Shaping an antibody Fv against the S4 domain-containing protein YaaA

Our target was YaaA, from the Terrabacteria group: MEKITTEYITLQQFLKFSGIAQTGGEAKIFVKEKEIYVNDEKENRRGRKLYPGDKVKVDGKTFEVL

We started from this antibody Fv: VH: QVQLQESGPGLVKPSQTLSLTCTVSGYSITSGYVWNWIRQHPGKGLEWIGYIRRSGSTNYNPSLKSRVTISRDTSKNQFSLKLSSVTAADTAVYYCARDTLKSWYWGQGTLVTVSS VL: DVVMTQSPLSLPVTLGQPASISCRSSQSLVNGYVAALVEWFQQRPGQSPRLLIYGTSSRASGVPDRFSGSGSGTDFTLKISRVEAEDVGVYYCYQSLQIPFTFGQGTKLEIK

Backbone model:
Amino acid sequence: MEKITTEYITLQQFLKFSGIAQTGGEAKIFVKEKEIYVNDEKENRRGRKLYPGDKVKVDGKTFEVL
Amino acid sequence: QVQLQESGPGLVKPSQTLSLTCTVSGYSITSGYVWNWIRQHPGKGLEWIGYIRRSGSTNYNPSLKSRVTISRDTSKNQFSLKLSSVTAADTAVYYCARDTLKSWYWGQGTLVTVSS
Amino acid sequence: DVVMTQSPLSLPVTLGQPASISCRSSQSLVNGYVAALVEWFQQRPGQSPRLLIYGTSSRASGVPDRFSGSGSGTDFTLKISRVEAEDVGVYYCYQSLQIPFTFGQGTKLEIK
């Protein structure tokens, strides 16, 4: 039985897709500058993989990855 | 375990500055999260005032921005609210709060009445 | 500003009966990749608010399973399957998509 590939976005992509960052350069800065938590775990790595259902809080804003 | 408690005068005269302090125990305000002030008008709903981040930077409700300052004293693990030029419309119960995804920690609230 | 509109504003309920509270946002809280989430708070008489539902549909710790949340986009719902006397109070929905963060007007639940 073949393994189903899981689709994800990175934290850097999330910051752009959510509208928090307008550019990749902003997203790179914001990953370090903002109070970011993934499922209540502090996160500061722009390459962090986010899967559907993950919940992200950025400076009090709360999102779900679809 | 994390506890927040508001303190400050309960009566303020019109045109003066309302000043409140939130004392935090069980977590350092410089370790993470955002630290909110929220108020509740008599017989009305809740209004978010603003927050301060662990870095000391702030965001405010635009409706109050010209009159609001949120600051902190990291040595006392406290953050504070100043609201200038108050009127009767600023009479409310004032809360401090810290939010996480799964939990919110609220102070007990303090009533501030603006009256001559 | 995102306006959160609750309905009804006053909700008299018979003990043991279900209750439902609606919250509508003035802007969609979804795009193709992410959704903003809605929180529900309960405020019992004389108490501070407490988190009841987080992430639109998840119960906070210590919240009885008779409480449930649902919704997406602009329409969100809090349901109580069987109202108990301790459920008296005011319920608020809350958005944190955009500053200023905003609450609904509140729904006062009463036992009739």

Every structure and outcome here was computed, and none was measured. HC and LC mark the antibody's heavy and light chains, each numbered sequentially, and residues with neither mark belong to the target.

The site had two sides. The HC loops faced a largely charged patch around Glu35, Tyr37, Asp40, Lys57 and Asp59. The LC lay along the strand from Thr62 to Glu64 and reached the helix carrying Phe14 and Phe17. Each mutant was compared with the parent, meaning the best design up to that point.

Upon HC Thr100Tyr, the complex was predicted to form far less readily. The threonine had only grazed Asp40 and Lys57, and the mutant could not be placed on the target with confidence. A residue that makes little contact may still have no room for a large ring.

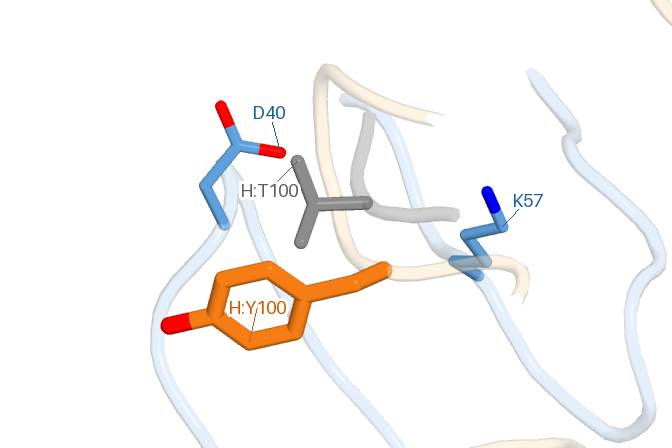
HC Thr100Tyr beside Asp40 and Lys57, with the old side chain gray, the new one orange and the target's residues blue. The close-ups each come from a single predicted structure, whose polar contacts are dashed; the text counts only contacts that most of the models share.

The modelling placed HC Tyr51Arg far below the parent. The tyrosine had rested against Asp59 and hydrogen-bonded to its backbone, whereas arginine gave no reliable pose. A positive charge beside an aspartate looks attractive, but a flexible chain was probably a poor substitute for the ring.

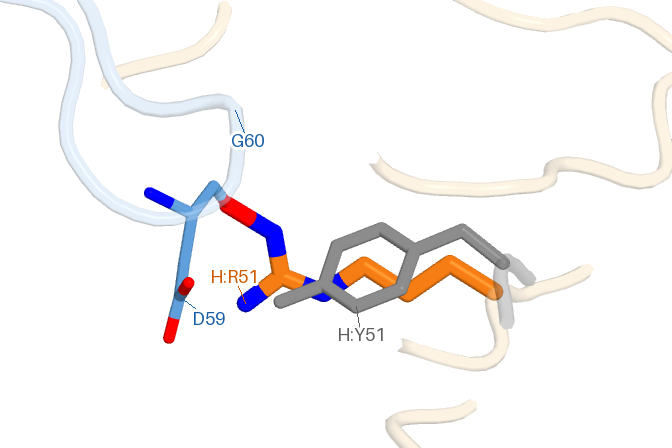
HC Tyr51Arg with Asp59 and Gly60.

The mutant with HC Gly32Tyr, HC Tyr33Leu and HC Arg54Lys was a far weaker predicted hit. In the parent, the glycine lay at the edge of Glu35 and Tyr37, the tyrosine packed on Tyr37 and made backbone hydrogen bonds to both, and the arginine paired with Glu35. No trustworthy complex emerged, and the blame could not be divided among the replacements.

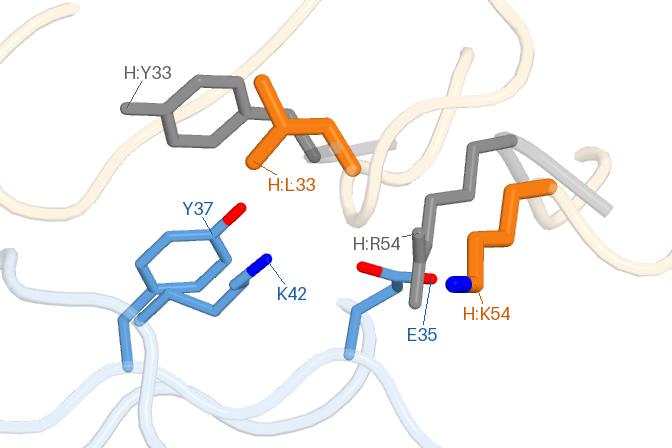
HC Tyr33Leu and HC Arg54Lys with Glu35, Tyr37 and Lys42.

With HC Tyr51Asp, the model indicated a binder likely looser than the parent. The short aspartate hardly reached Asp59, losing both the packing and the hydrogen bond. It also brought a negative charge toward an acidic residue, which may have added to the cost.

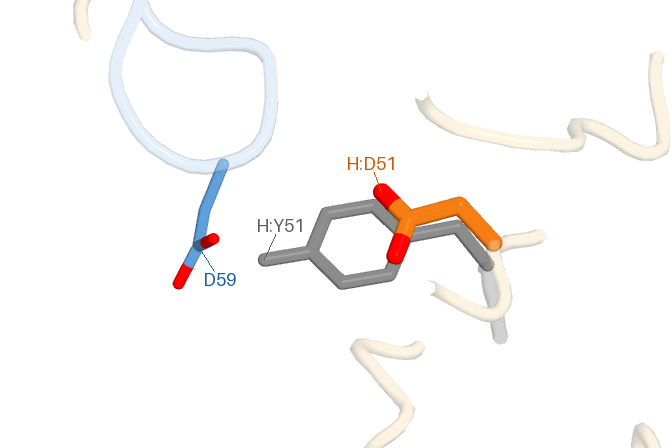
HC Tyr51Asp with Asp59.

What happened to predicted binding with HC Thr100Pro, LC Ala35Ile and LC Leu97Ile was that it stayed about level. The proline skimmed Asp40 and Lys57 as threonine had. LC Ile35 kept the backbone hydrogen bond with Glu64 and the packing on Leu66, and LC Ile97 still lay on Phe63. Despite some reshuffling nearby, the replaced positions did their old jobs, and we kept the parent.

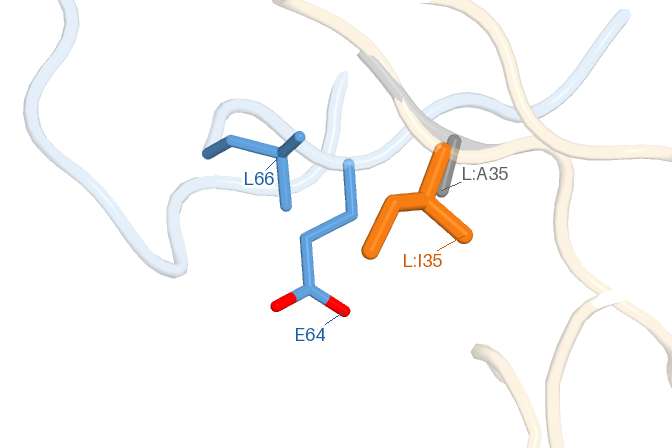
LC Ala35Ile with Glu64 and Leu66.

Computationally, the mutant carrying HC Gly32Val bound very unfavorably compared with the parent. The glycine had scarcely met Glu35 and Tyr37, yet valine alone left no dependable pose. Perhaps a branched side chain crowded the spot or distorted the loop that presented HC Tyr33.

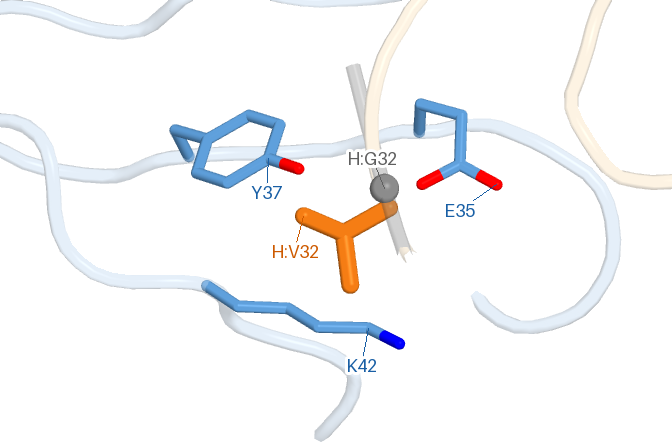
HC Gly32Val with Glu35, Tyr37 and Lys42.

Upon HC Ser31Glu, LC Ser96Asp and LC Phe101Asn, the modelled complex formed much less readily. HC Ser31 had been marginal, near Tyr37 and Lys42, but LC Ser96 had hydrogen-bonded to the backbone of Gly60 and Thr62, and LC Phe101 had covered Gly60 and Lys61. The mutant's placement was uncertain. Added negative charge or the lost ring could each have been responsible.

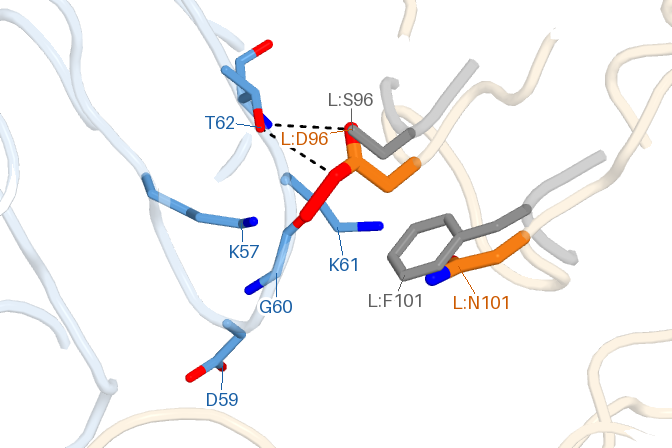
LC Ser96Asp and LC Phe101Asn with Lys57 and the stretch from Asp59 to Thr62.

The calculation put HC Tyr51Trp above the parent. Like tyrosine, tryptophan packed on Asp59 and hydrogen-bonded to its backbone. Nearby, HC Arg53 gained packing on Glu33 and Lys34, and HC Asp99 on Lys57, although LC Val34 left Phe63. Taken with the arginine and aspartate results, this suggested a preference for a broad aromatic ring bearing a hydrogen-bond donor. This mutant became the parent.

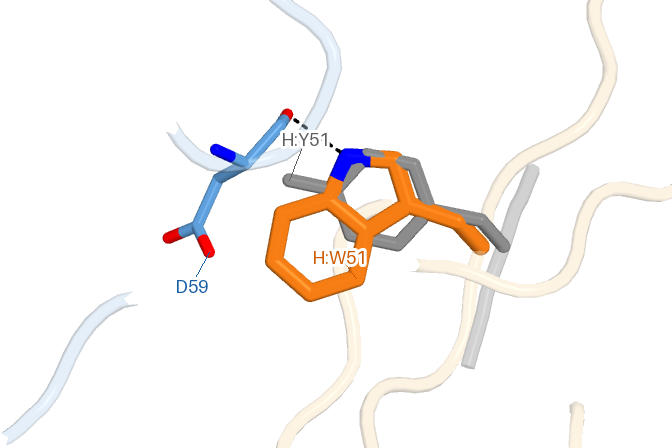
HC Tyr51Trp with Asp59.

The mutant with HC Gly32Asp, HC Val34Trp and LC Phe101Leu was computed to be a much weaker hit, and it had no credible pose. It put a carboxylate near Glu35, a large ring where valine had fitted against Glu35 and Asp59, and a smaller side chain over Gly60 and Lys61. Any of these might have been enough.

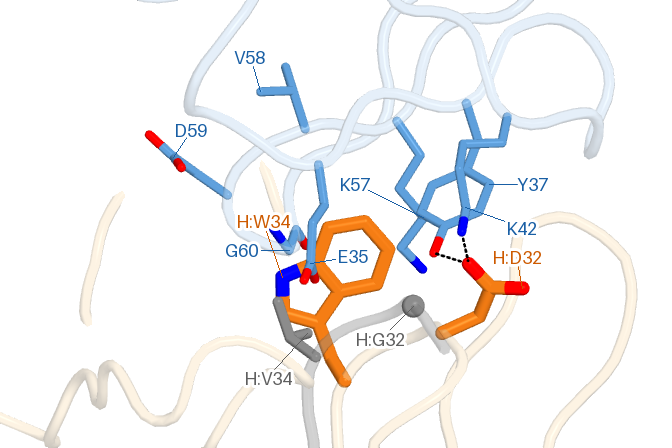
HC Val34Trp and HC Gly32Asp with target residues including Glu35, Tyr37 and Asp59.

For HC Arg53Asp, HC Leu101Gln and LC Ala35Thr together, the prediction was a far looser binder. The arginine had formed salt bridges with Glu33 and Asp59, whereas the aspartate paired with Lys34 and sat close to the like charge of Asp59. HC Gln101 traded leucine's packing on Asn39 and Lys55 for Tyr37, Asp40 and Lys57, while LC Thr35 kept alanine's contacts. HC Tyr33 also lost its hold on Tyr37. The charge reversal was a plausible culprit, but it was not tested alone.

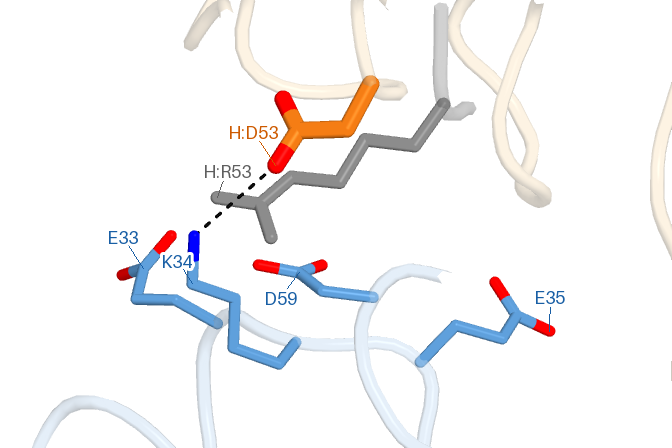
HC Arg53Asp with Glu33, Lys34, Glu35 and Asp59.

What LC Ser96Arg did to expected binding was to lower it sharply. Serine had bonded to the backbone of Gly60 and Thr62, and with arginine the model settled on no convincing arrangement. A long cation probably could not fit where a hydroxyl had, particularly near Lys57 and Lys61.

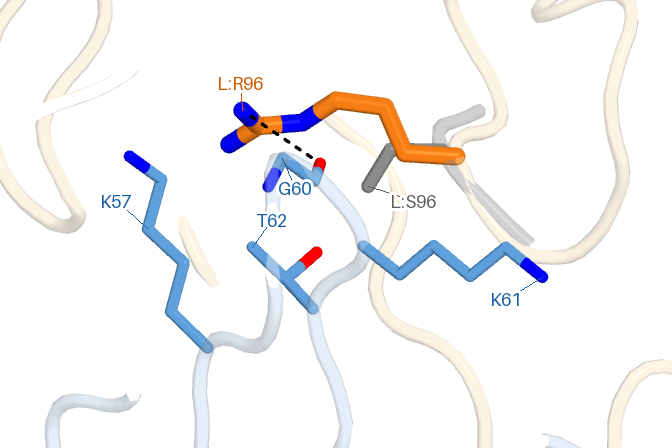
LC Ser96Arg with Lys57, Gly60, Lys61 and Thr62.

Computationally, the mutant carrying HC Tyr33Arg bound far less favorably than the parent. Tyrosine had offered backbone hydrogen bonds to Glu35 and Tyr37, plus packing on Tyr37, and arginine yielded no secure pose. Since arginine has the same backbone, the ring seemed to matter, as the earlier mutant containing leucine here had hinted.

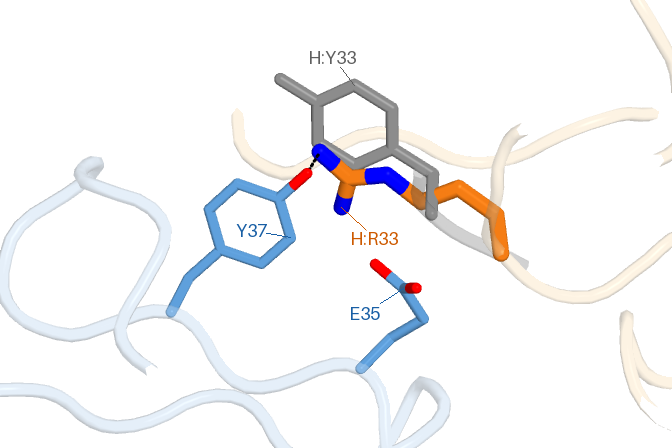
HC Tyr33Arg with Glu35 and Tyr37.

Upon LC Gly32Ser, the complex was predicted to form about as readily. Serine, like glycine, only brushed Leu66. Elsewhere LC Val34 regained Phe63 and HC Arg53 lost its packing on Lys34, and the parent stayed.

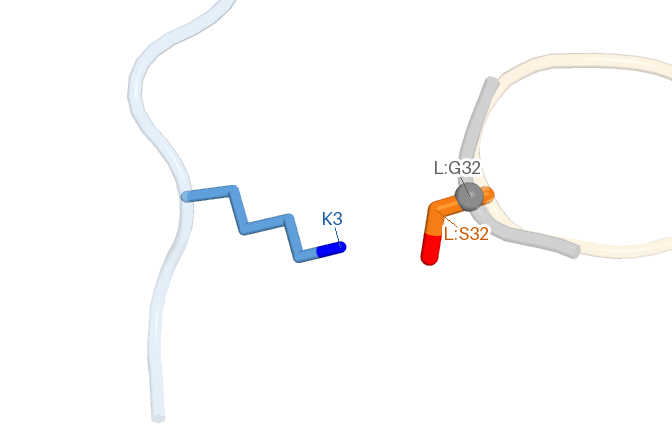
LC Gly32Ser with Lys3.

The modelling placed LC Gly32Val roughly level with the parent, which we again retained. Valine also made only glancing contact with Leu66. Unlike HC Gly32, this glycine apparently had room to spare and little to gain from filling it.

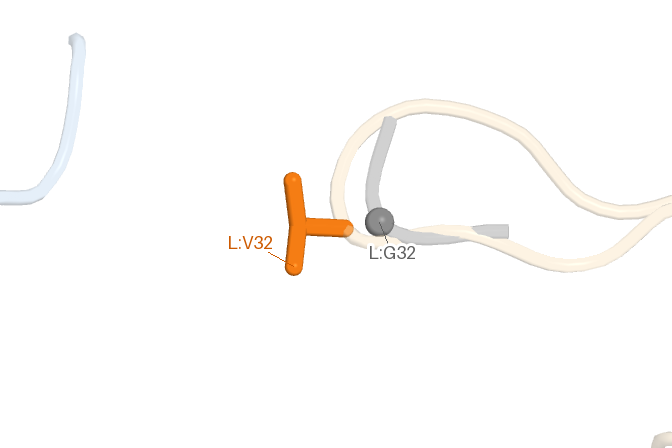
LC Gly32Val, with no target residue close enough to be drawn.

The mutant with HC Gly32Ala, LC Tyr33Met and LC Leu97Lys was a stronger predicted hit. LC Met33 kept tyrosine's packing on Phe17 and backbone hydrogen bond with Leu66, and it also reached Ile4. HC Ala32 stayed at the fringe of Glu35 and Tyr37, and LC Lys97 lay on Phe63 as leucine had. LC Val34 gained Phe17 and LC Ala36 gained Phe63, while HC Arg53 and HC Asp99 shed some packing. Better coverage of the hydrophobic surface may explain the gain, though no replacement was isolated. All three were carried into the new parent.

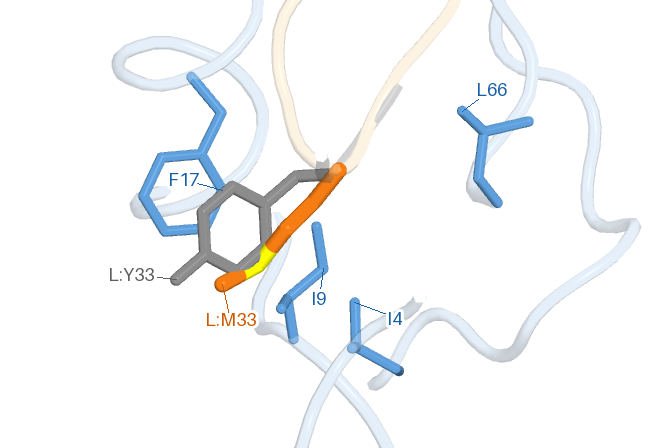
LC Tyr33Met with Ile4, Ile9, Phe17 and Leu66.

With HC Lys102Ile, LC Met33Arg and LC Gln98Arg, the computed verdict was a binder likely looser than the parent. LC Arg33 held on to Phe17 and Leu66 but exchanged Ile4 for Ile9 and Lys3, where it met a like charge. HC Ile102 remained marginal at Asp40, LC Arg98 lost glutamine's faint contact with Lys61, and LC Lys97 slipped off Phe63. Repulsion from Lys3 may have contributed, and none of these replacements was kept.

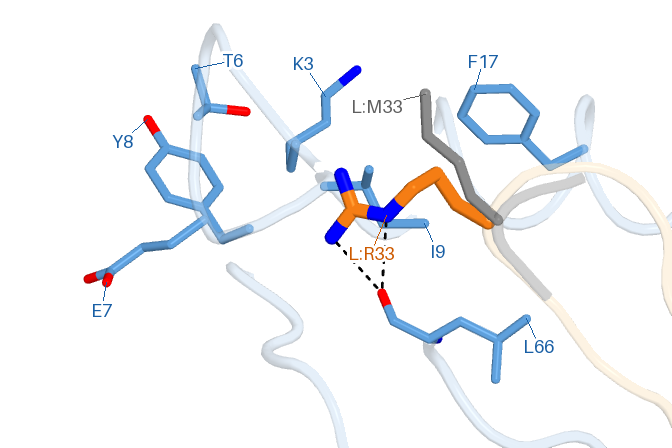
LC Met33Arg with target residues including Lys3, Ile9, Phe17 and Leu66.

The best design overall therefore carried HC Gly32Ala, HC Tyr51Trp, LC Tyr33Met and LC Leu97Lys. It had a confidently modelled interface and was predicted to bind far better than the starting design.

Its sequence was: VH: QVQLQESGPGLVKPSQTLSLTCTVSGYSITSAYVWNWIRQHPGKGLEWIGWIRRSGSTNYNPSLKSRVTISRDTSKNQFSLKLSSVTAADTAVYYCARDTLKSWYWGQGTLVTVSS VL: DVVMTQSPLSLPVTLGQPASISCRSSQSLVNGMVAALVEWFQQRPGQSPRLLIYGTSSRASGVPDRFSGSGSGTDFTLKISRVEAEDVGVYYCYQSKQIPFTFGQGTKLEIK

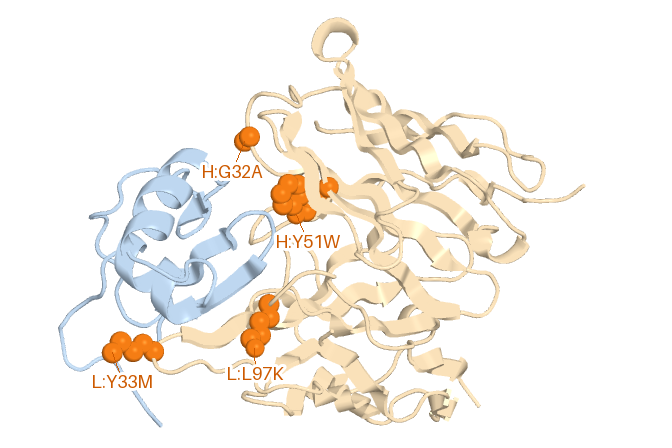
The whole final complex, with the target pale blue, the binder pale orange and the side chains that differ from the start as orange spheres.

So what did this target want? On the charged side, the predictions favored aromatic rings: tyrosine at HC 33 against Tyr37, and tryptophan at HC 51 against Asp59. Around them, the best design retained salt bridges from HC Arg53 to Asp59, HC Arg54 to Glu35 and HC Asp99 to Lys57, with HC Val34 and HC Leu101 supplying packing.

On the other side, the favored design paired LC 33, 35 and 37 with the target's backbone at Leu66, Glu64 and Thr62. It laid nonpolar LC Met33 and LC Val34 over Phe17, with small, polar LC Ser96 and aromatic LC Phe101 beside Gly60. LC 32, 35 and 97 tolerated some variety.

The predictions argued against anything larger than alanine at HC 32, a large ring at HC 100, charged replacements for the rings at HC 33 and 51, and arginine at LC 96. Less certainly, since these came in combinations, they disfavored an acid at HC 53 and a positive charge at LC 33.